# Designing a nanobody against an Enterococcus WxL domain-containing protein

The target is a WxL domain-containing protein from Enterococcus.

Target sequence: MKLTHKLCGAALVAVAGVALAAPNTTKADTMNGKGHIGFTESTGIQTMTDNSTSKDSSGDTGTGSEITSNSTLTITDPGEFGIISVSPLEFKTHSVLSASQETFTADLYDNGGNKMANFVTYTDKRAENVRATHKLSAKLIQQFQTTSGTQLNGAKITYNNVWVNDYANAVQPSSILNNVTVELNQPSVFINNTKGTTNAGYGQHDVKFGETAGSANADKSVTLDIPKAQNPSVIAGDYNGVVEWTLSETL

Starting nanobody, numbered sequentially like the target: QVQLVESGGGLVQPGGSLRLSCAASGFTDSTAATGWFRQDPGKEREFVAALLEVFGATAYADSVKGRFTISRDNAKNTLYLQMNNPKPEDTAVYYCARNKELAGFTKAEYYDYWGQGTQVTVSS

The two are predicted to dock like this:
């Protein structure tokens, strides 16, 4: 039934053959990830005010949660097949006088003071014959823009040092792509699970971009590229983009 | 021996508050989610709230969103449910639950370990 729900939200095409054959319906689940970058006329990076009255993950009420620093994180119940959560991407606030800088790195995800790599978490606990084909992909569906609609033209997000952390009883997906660029209206594949070793792709997977321990480069693993030629004068403001993550199957 | 023990239930008046506790002991495994469920006699257990340990994120049933808050004290290995502005329909036995592997968290069938339950009664 998730597929029917998603089709109602995404595919409003009038279907001439309403006698839809269930065998041709591909299951899919989507989740939006937020991205933010700020520009200010000041000469330094201003710390964004963490509004102590901002809502926690429990809704519109004020503070009080022991983990409220992650109030923008969306969590959904994936059932046997779906996306659980996507970390928001924070590219921080920069001076408009940084005109020569085209590449900006995403901050680590802040889990209540515990800095972590940015991530996408999903699960596939379906039977092996069904699970053998699933794909995780992403598409920028809203260009980085201010509330007034000023855009960072041609901006794109590149995900590096991509790896999958498996939870208990999980089995690595058969194909994990690295150095993946996500740009406006162009889907890019991160995971392409095809039939491989027994149970490939089973279980919960935390797709992470770098790592905070060892020699990993989590603080450099997600970048926003803003082409100077298409953005010769960046106006001060807060720019927000939306990445649509899709977990889908191929029968 | 693994164990989840709820406490803090009792009688509360509408508009008051009550804090439930769930003490965990004997667990050596990573936890994907811990949560609270509630049950009326003759009905199935209903999802109330969950905390995803790894992400530190929370989720709530629509019926309690904005009124209840799930939290955890890592030093005491204790999960809490702060119940503000309770209503008579919140009267139930409240259960703490824990799973070893997160695939879903809003249904009772996803959880491997359960406490004994604690009664909450909201006077009408």
């Amino acid at each position: 039934m998730k597929l029917t729900h998603k089709l109602c939200g995404a595919a409003l095409v009038a279907v001439a053959g309403v006698a839809l054959a269930a065998p041709n319906t591909t299951k899919a689940d989507t989740m939006n990830g937020k991205g933010h970058i700020g520009f200010t006329e000041s000469t330094g990076i201003q710390t964004m005010t963490d509004n102590s009255t901002s809502k926690d993950s429990s809704g519109d009420t004020g503070t009080g949660s022991e983990i409220t620093s992650n109030s923008t994180l969306t969590i959904t119940d994936p059932g046997e097949f779906g996306i659980i959560s996507v970390s928001p991407l924070e590219f921080k606030t920069h001076s408009v006088l940084s005109a020569s800088q085209e590449t900006f790195t995403a901050d680590l995800y802040d889990n209540g003071g515990n800095k972590m790599a940015n991530f996408v978490t999903y699960t596939d606990k379906r039977a092996e014959n069904v699970r053998a084909t699933h794909k995780l992909s992403a598409k920028l569906i809203q260009q980085f823009q201010t509330t007034s609609g000023t855009q960072l033209n041609g901006a794109k997000i590149t995900y590096n040092n991509v790896w999958v952390n498996d939870y208990a009883n999980a089995v690595q997906p058969s194909s994990i792509l690295n150095n993946v660029t996500v740009e406006l209206n162009q889907p890019s594949v991160f995971i392409n699970n095809t039939k491989g070793t027994t149970n490939a792709g089973y279980g919960q997977h935390d797709v992470k971009f770098g790592e905070t321990a060892g020699s990993a480069n989590a603080d450099k693993s997600v970048t926003l590229d803003i082409p100077k030629a298409q953005n010769p004068s960046v106006i001060a403001g807060d720019y927000n983009g939306v990445v649509e993550w899709t977990l889908s199957e191929t029968l | 021996q693994v164990q989840l023990v709820e406490s803090g239930g009792g009688l509360v008046q509408p508009g008051g508050s009550l804090r439930l506790s769930c003490a965990a002991s004997g667990f050596t495994d990573s936890t994907a989610a811990t949560g609270w469920f509630r049950q009326d006699p003759g009905k199935e257990r209903e999802f109330v709230a969950a905390l995803l340990e790894v992400f530190g994120a929370t989720a709530y049933a629509d019926s309690v969103k904005g009124r209840f808050t799930i939290s955890r004290d890592n030093a005491k290995n204790t999960l809490y449910l702060q119940m503000n502005n309770p209503k008579p329909e919140d009267t139930a036995v409240y259960y703490c639950a824990r799973n070893k592997e997160l695939a879903g968290f809003t249904k009772a069938e996803y959880y491997d370990y359960w406490g004994q339950g604690t009664q909450v009664t909201v006077s009408s």

All structures and binding effects here are computed, not measured.

## The CDR2 and CDR3 loops

What does A103G do in the binder's CDR3?

Result: Predicted affinity is higher, and this mutant becomes the parent sequence. The starting nanobody has no reliable pose, whereas G103 now sits lightly against target P78, G79, I84, T123 and K125. Glycine's small size and flexibility may let the loop settle there.

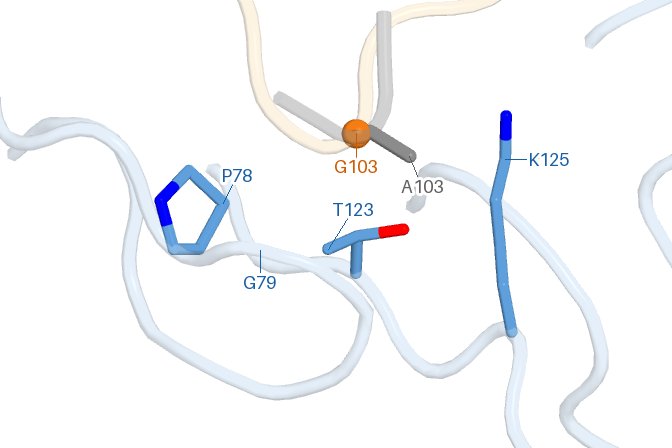
A103G near target P78, G79, T123 and K125, with the old side chain gray, the new one orange and target residues blue. These views use one predicted model apiece and draw its polar contacts as dashes; the description keeps to bonds found in a majority of the models.

How does A57M fare in CDR2?

Result: The mutant has lower predicted affinity and is dropped. A57 grazes target L73 and I75. Methionine could suit such hydrophobic neighbours, but no dependable pose emerges, so it may be too long.

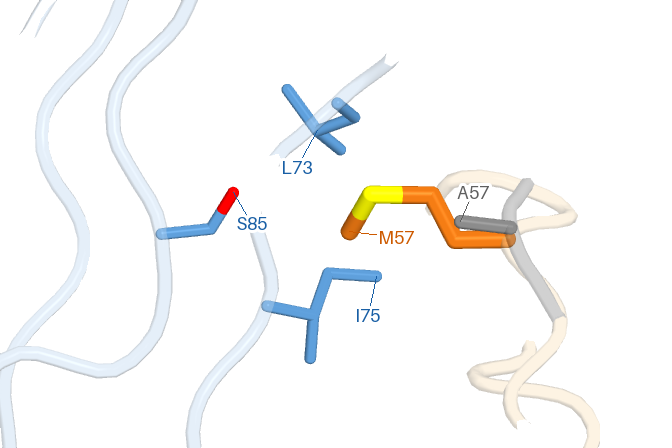
A57M overlaid on the parent's pose, near target L73, I75 and S85.

What happens with G104L+Y110F in CDR3?

Result: Predicted affinity is far lower. In the parent, G104 forms a backbone-to-backbone hydrogen bond with target G79, while Y110 brushes target D77 and G79. The mutant cannot be placed with confidence. Leucine may crowd the backbone pairing, though the loss of the tyrosine hydroxyl could also matter.

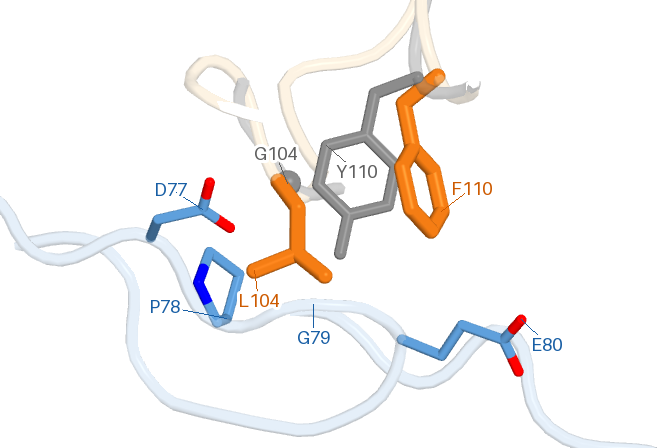
G104L+Y110F overlaid on the parent's pose, beside target D77, P78, G79 and E80.

## Along CDR3 and the tip of CDR2

How does CDR3 respond to E101D+L102Q?

Result: Predicted affinity is higher, and both mutations are kept. E101 contacted target K125 and Q204, and L102 lay against target I84 and Q204. After a shift in pose, the shorter D101 rests on target N169 and hydrogen-bonds to Y202. Q102 stays against Q204 and takes over the backbone bond to K125. Binder G103 gains a backbone bond to Q204, while binder L52 leaves target I75. The pair seems to fit this polar patch better, but neither mutation can be credited alone.

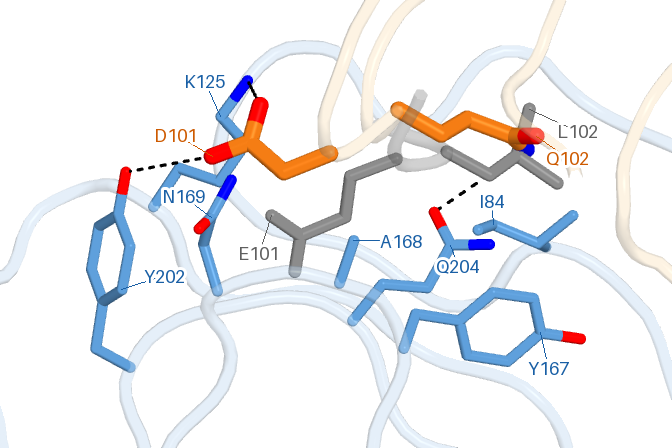
E101D+L102Q among target I84, K125, N169, Y202 and Q204.

What about V54W in CDR2 with G104N in CDR3?

Result: This mutant's predicted affinity is far lower, and its pose is uncertain. V54 lightly touches target I75, I84, T121, Y167 and Q204, where tryptophan may not fit. Asparagine may also disturb the pairing of G104 with target G79.

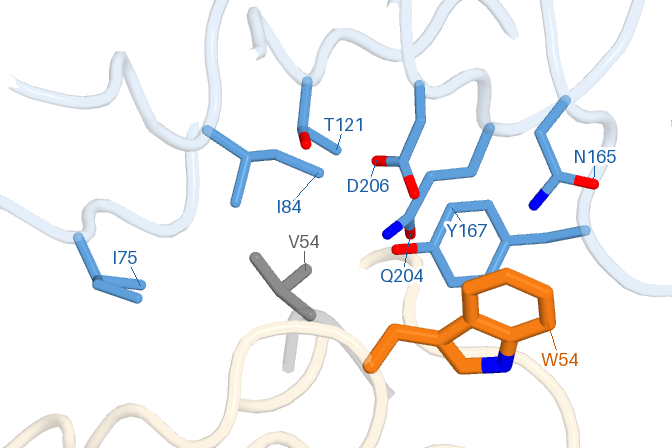
V54W near target I75, I84, T121, Y167 and Q204.

What follows from F55W+F105L, one in CDR2 and one in CDR3?

Result: Far lower affinity is predicted, with no trustworthy pose. F55 lies on target M116 and F119, its backbone bonded to N111. F105 covers target I75 through P78, its backbone bonded to D77. Enlarging the first ring or removing the second could each spoil the packing.

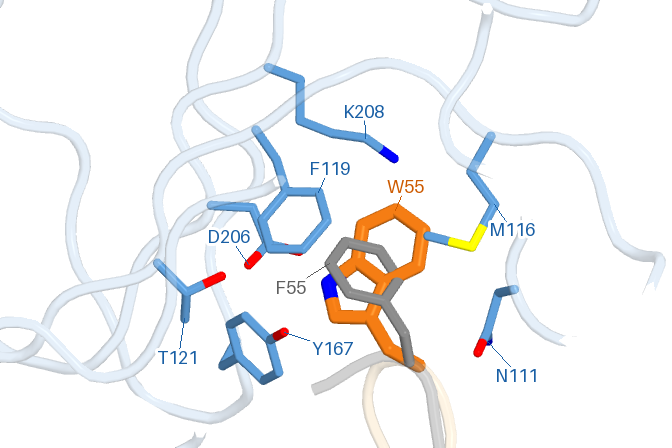
F55W overlaid on the parent's pose, near target N111, M116 and F119.

And K100R+Y110I, both in CDR3?

Result: Predicted affinity is much lower, and the binder's placement becomes unclear. K100 only skims target A168 and N169, and arginine preserves its charge. Y110 rests on target G79, where branched isoleucine may be a poor substitute for a flat ring.

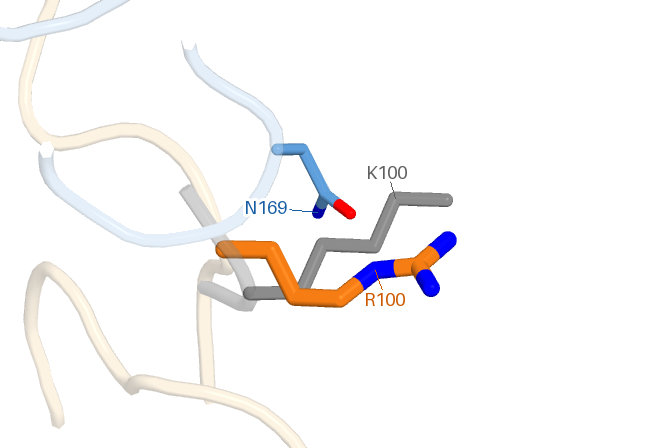
K100R overlaid on the parent's pose, beside target N169.

How does F55L+F105L+T106S compare with the parent?

Result: It is far lower in predicted affinity and lacks a reliable pose. The mutations remove the rings lying on target M116 and F119 and on I75 through P78. They also trim T106, which packs against target D77 and hydrogen-bonds to it through both backbone and side chain. F105L recurs here, making it a suspect, but it is not isolated.

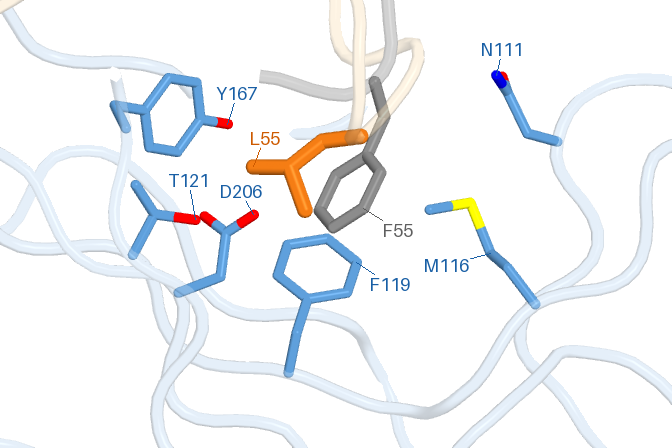
F55L near target N111, M116 and F119.

## Around binder positions 55 and 100

What does K100Y+Q102L do in CDR3?

Result: Predicted affinity is lower. Y100 skims target A168 and N169 just as lysine did. L102 packs against target I84 and Q204, with a backbone bond to T123 instead of K125. Binder L52 regains target I75, but D101 loses target N169 and Y202, and G103 loses its bond to Q204. The added hydrophobic contact apparently does not repay those losses.

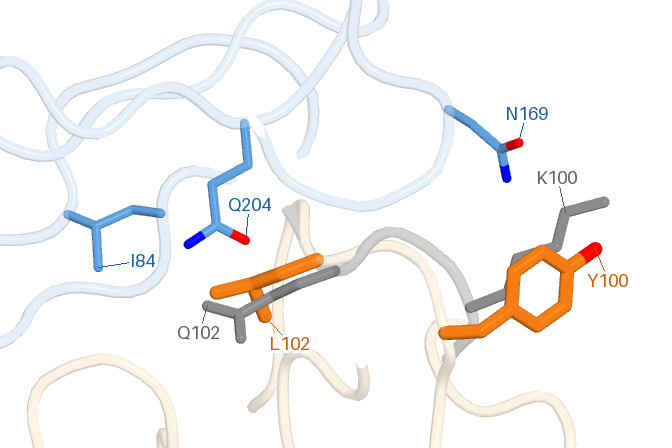
K100Y+Q102L near target I84, N169 and Q204.

What comes of F55L+G103P?

Result: The prediction is for lower affinity. L55 keeps the contacts with target N111, M116 and F119, so leucine is compatible with a defined pose. P103 lies against target E80 and K125, but the backbone bond to Q204 disappears, as do D101's contacts and Q102's bond to target K125. Proline is rigid and has no backbone NH, which makes it the likelier cause.

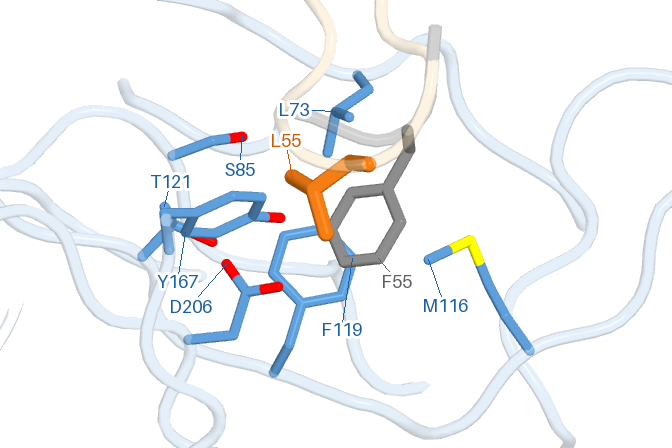
F55L near target L73, M116 and F119.

How does K100T+Q102L fare?

Result: Again, predicted affinity is lower. T100 only grazes target A168, and L102 sits on target I84 and Q204 without the bond to K125. The pose shifts and binder L52 regains target I75, but D101 and G103 lose the same contacts as in K100Y+Q102L. That repetition suggests glutamine at 102 supports its neighbours' hydrogen bonds.

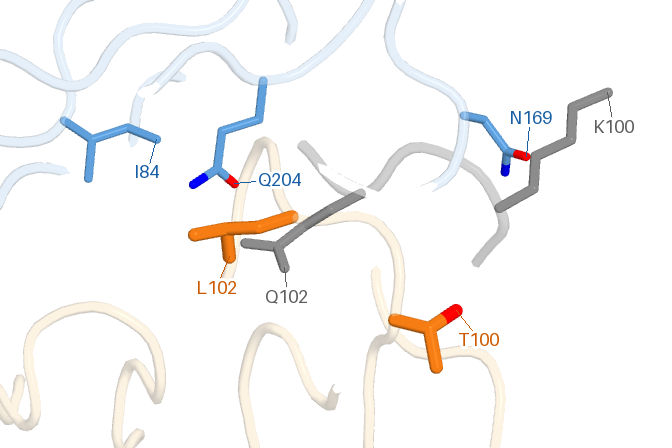
K100T+Q102L near target I84, N169 and Q204.

What happens with E53D+F55Y in CDR2 together with K100R?

Result: Higher affinity is predicted, and this mutant becomes the parent sequence. Y55 keeps phenylalanine's contacts, adds packing against target L73 and D206, and hydrogen-bonds its hydroxyl to D206. Its backbone gains bonds to target G59 and S71. In the shifted pose, framework R19 forms a salt bridge with target E66, binder L52 meets target I75, and binder G56 bonds to target S69.

D53 touches target Y167 less than glutamate did, and R100 stays peripheral. Since arginine is accommodated here, Y110I looks the likelier problem in K100R+Y110I.

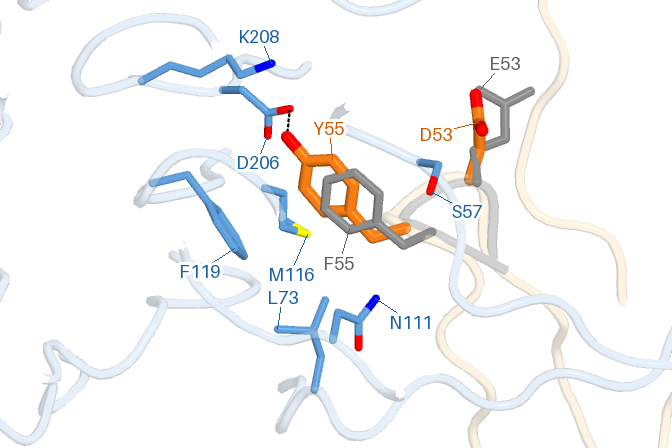
E53D+F55Y, with the old binder overlaid on the new pose, near target L73, N111, M116, F119 and D206.

What does the single reversion Y55F do?

Result: Predicted affinity is lower, so tyrosine stays. F55 retains only target N111, M116 and F119, and the contacts just gained by binder R19, L52 and G56 vanish. This isolates the hydroxyl, whose bond to target D206 probably positions CDR2 for the wider interface.

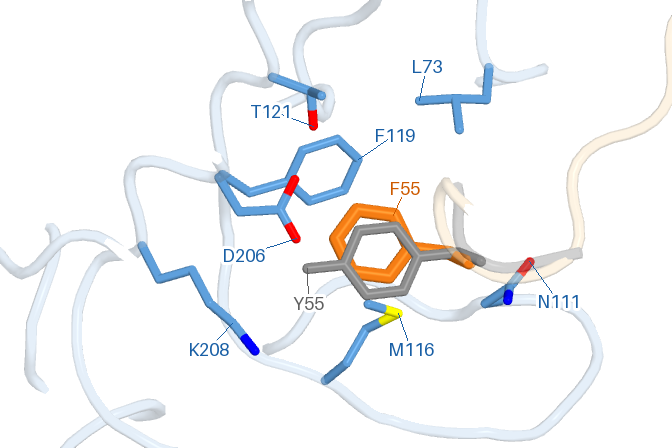
Y55F near target L73, N111, M116, F119 and D206.

## CDR3 and its neighbouring loops

How does D53P+F105Y+Y110N fare across CDR2 and CDR3?

Result: Predicted affinity is far lower, with no convincing pose. D53 only brushes target Y167, but proline could distort CDR2. Y105 adds a hydroxyl to the ring lying on target I75 through P78, and N110 removes the ring on G79. Any of the three could be responsible.

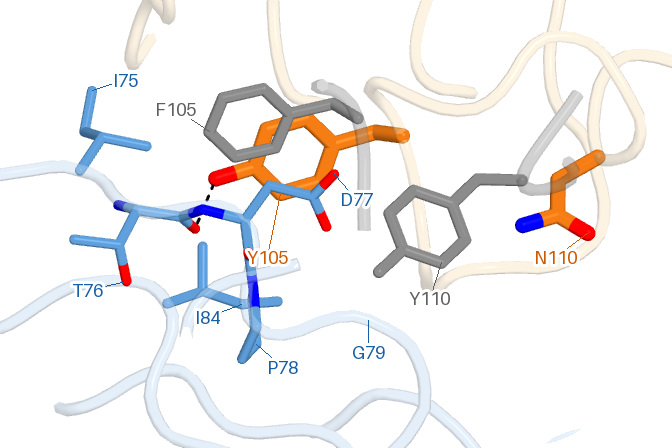
F105Y+Y110N beside target I75 through G79 and I84.

What about S30N in CDR1 with D101S in CDR3?

Result: The mutant is lower in predicted affinity. Position 30 makes no lasting target contact in either form. S101 bonds to target K125 but gives up aspartate's bonds to N169 and Y202, probably a poor trade. Binder Y55 also loses its backbone bond to target S71.

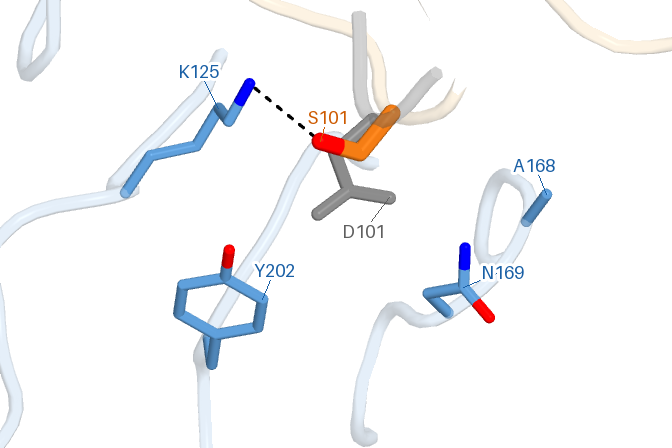
D101S near target K125, A168, N169 and Y202.

What does Q102D do alone in CDR3?

Result: Predicted affinity is far lower, and the pose is no longer dependable. Q102 lies on target Q204 with its backbone bonded to K125. Aspartate might seem a good partner for that lysine, but it is shorter and adds a negative charge beside binder D101 and near target E80, which may be costly.

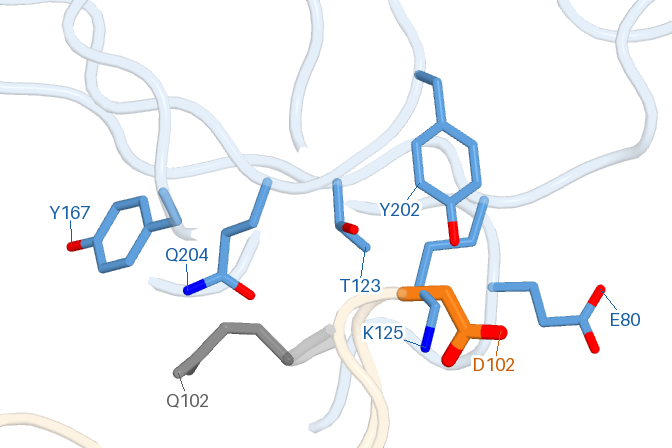
Q102D overlaid on the parent's pose, near target E80, K125 and Q204.

What follows from L51G+D53Y in CDR2 with T106V in CDR3?

Result: Lower affinity is predicted. Positions 51 and 53 lose their faint contacts with target S69 and Y167. V106 keeps the packing and backbone bond to target D77 but has no hydroxyl for the side-chain bond. Binder R19, Y55 and G56 also lose their links to target E66, S71 and S69, so the cost may be shared between the loops.

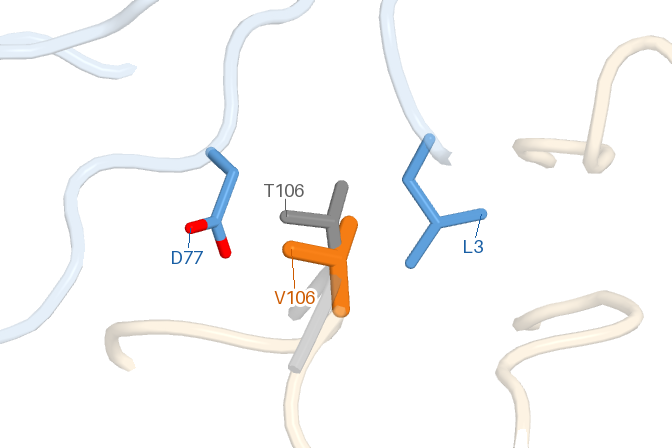
T106V beside target L3 and D77.

## What this target wants from a binder

The best design carries E53D+F55Y+K100R+E101D+L102Q+A103G. Its predicted affinity is far higher than the starting nanobody's, and its modelled interface is moderately confident.

Final sequence: QVQLVESGGGLVQPGGSLRLSCAASGFTDSTAATGWFRQDPGKEREFVAALLDVYGATAYADSVKGRFTISRDNAKNTLYLQMNNPKPEDTAVYYCARNRDQGGFTKAEYYDYWGQGTQVTVSS

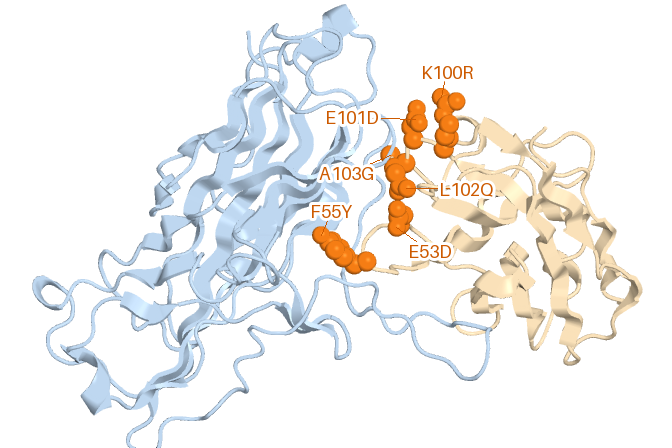
The final complex, with the target pale blue, the binder pale orange and the changed side chains as orange spheres.

In CDR2, the predictions favor tyrosine at 55, with its ring on target L73, M116 and F119 and its hydroxyl on D206. Modest hydrophobic side chains flank it: L52 and A57 on target I75, and V54 on target I84 and T121. Framework R19, S71, R72, D73 and Y80 engage the target's S65–T68 loop.

In CDR3, they favor aspartate at 101 for target N169 and Y202, neutral glutamine at 102, and glycines at 103 and 104 for backbone bonds to target Q204 and G79. F105, T106 and Y110 supply rings and a hydroxyl along target I75–G79, although these were only ever changed alongside other positions.

The clearest things to avoid, judging by the predictions for single mutations, are methionine at 57, losing the hydroxyl at 55, aspartate at 102 and alanine at 103. The combined mutants also caution against leucine at 102, proline at 103, any side chain at 104 and replacing F105 or Y110.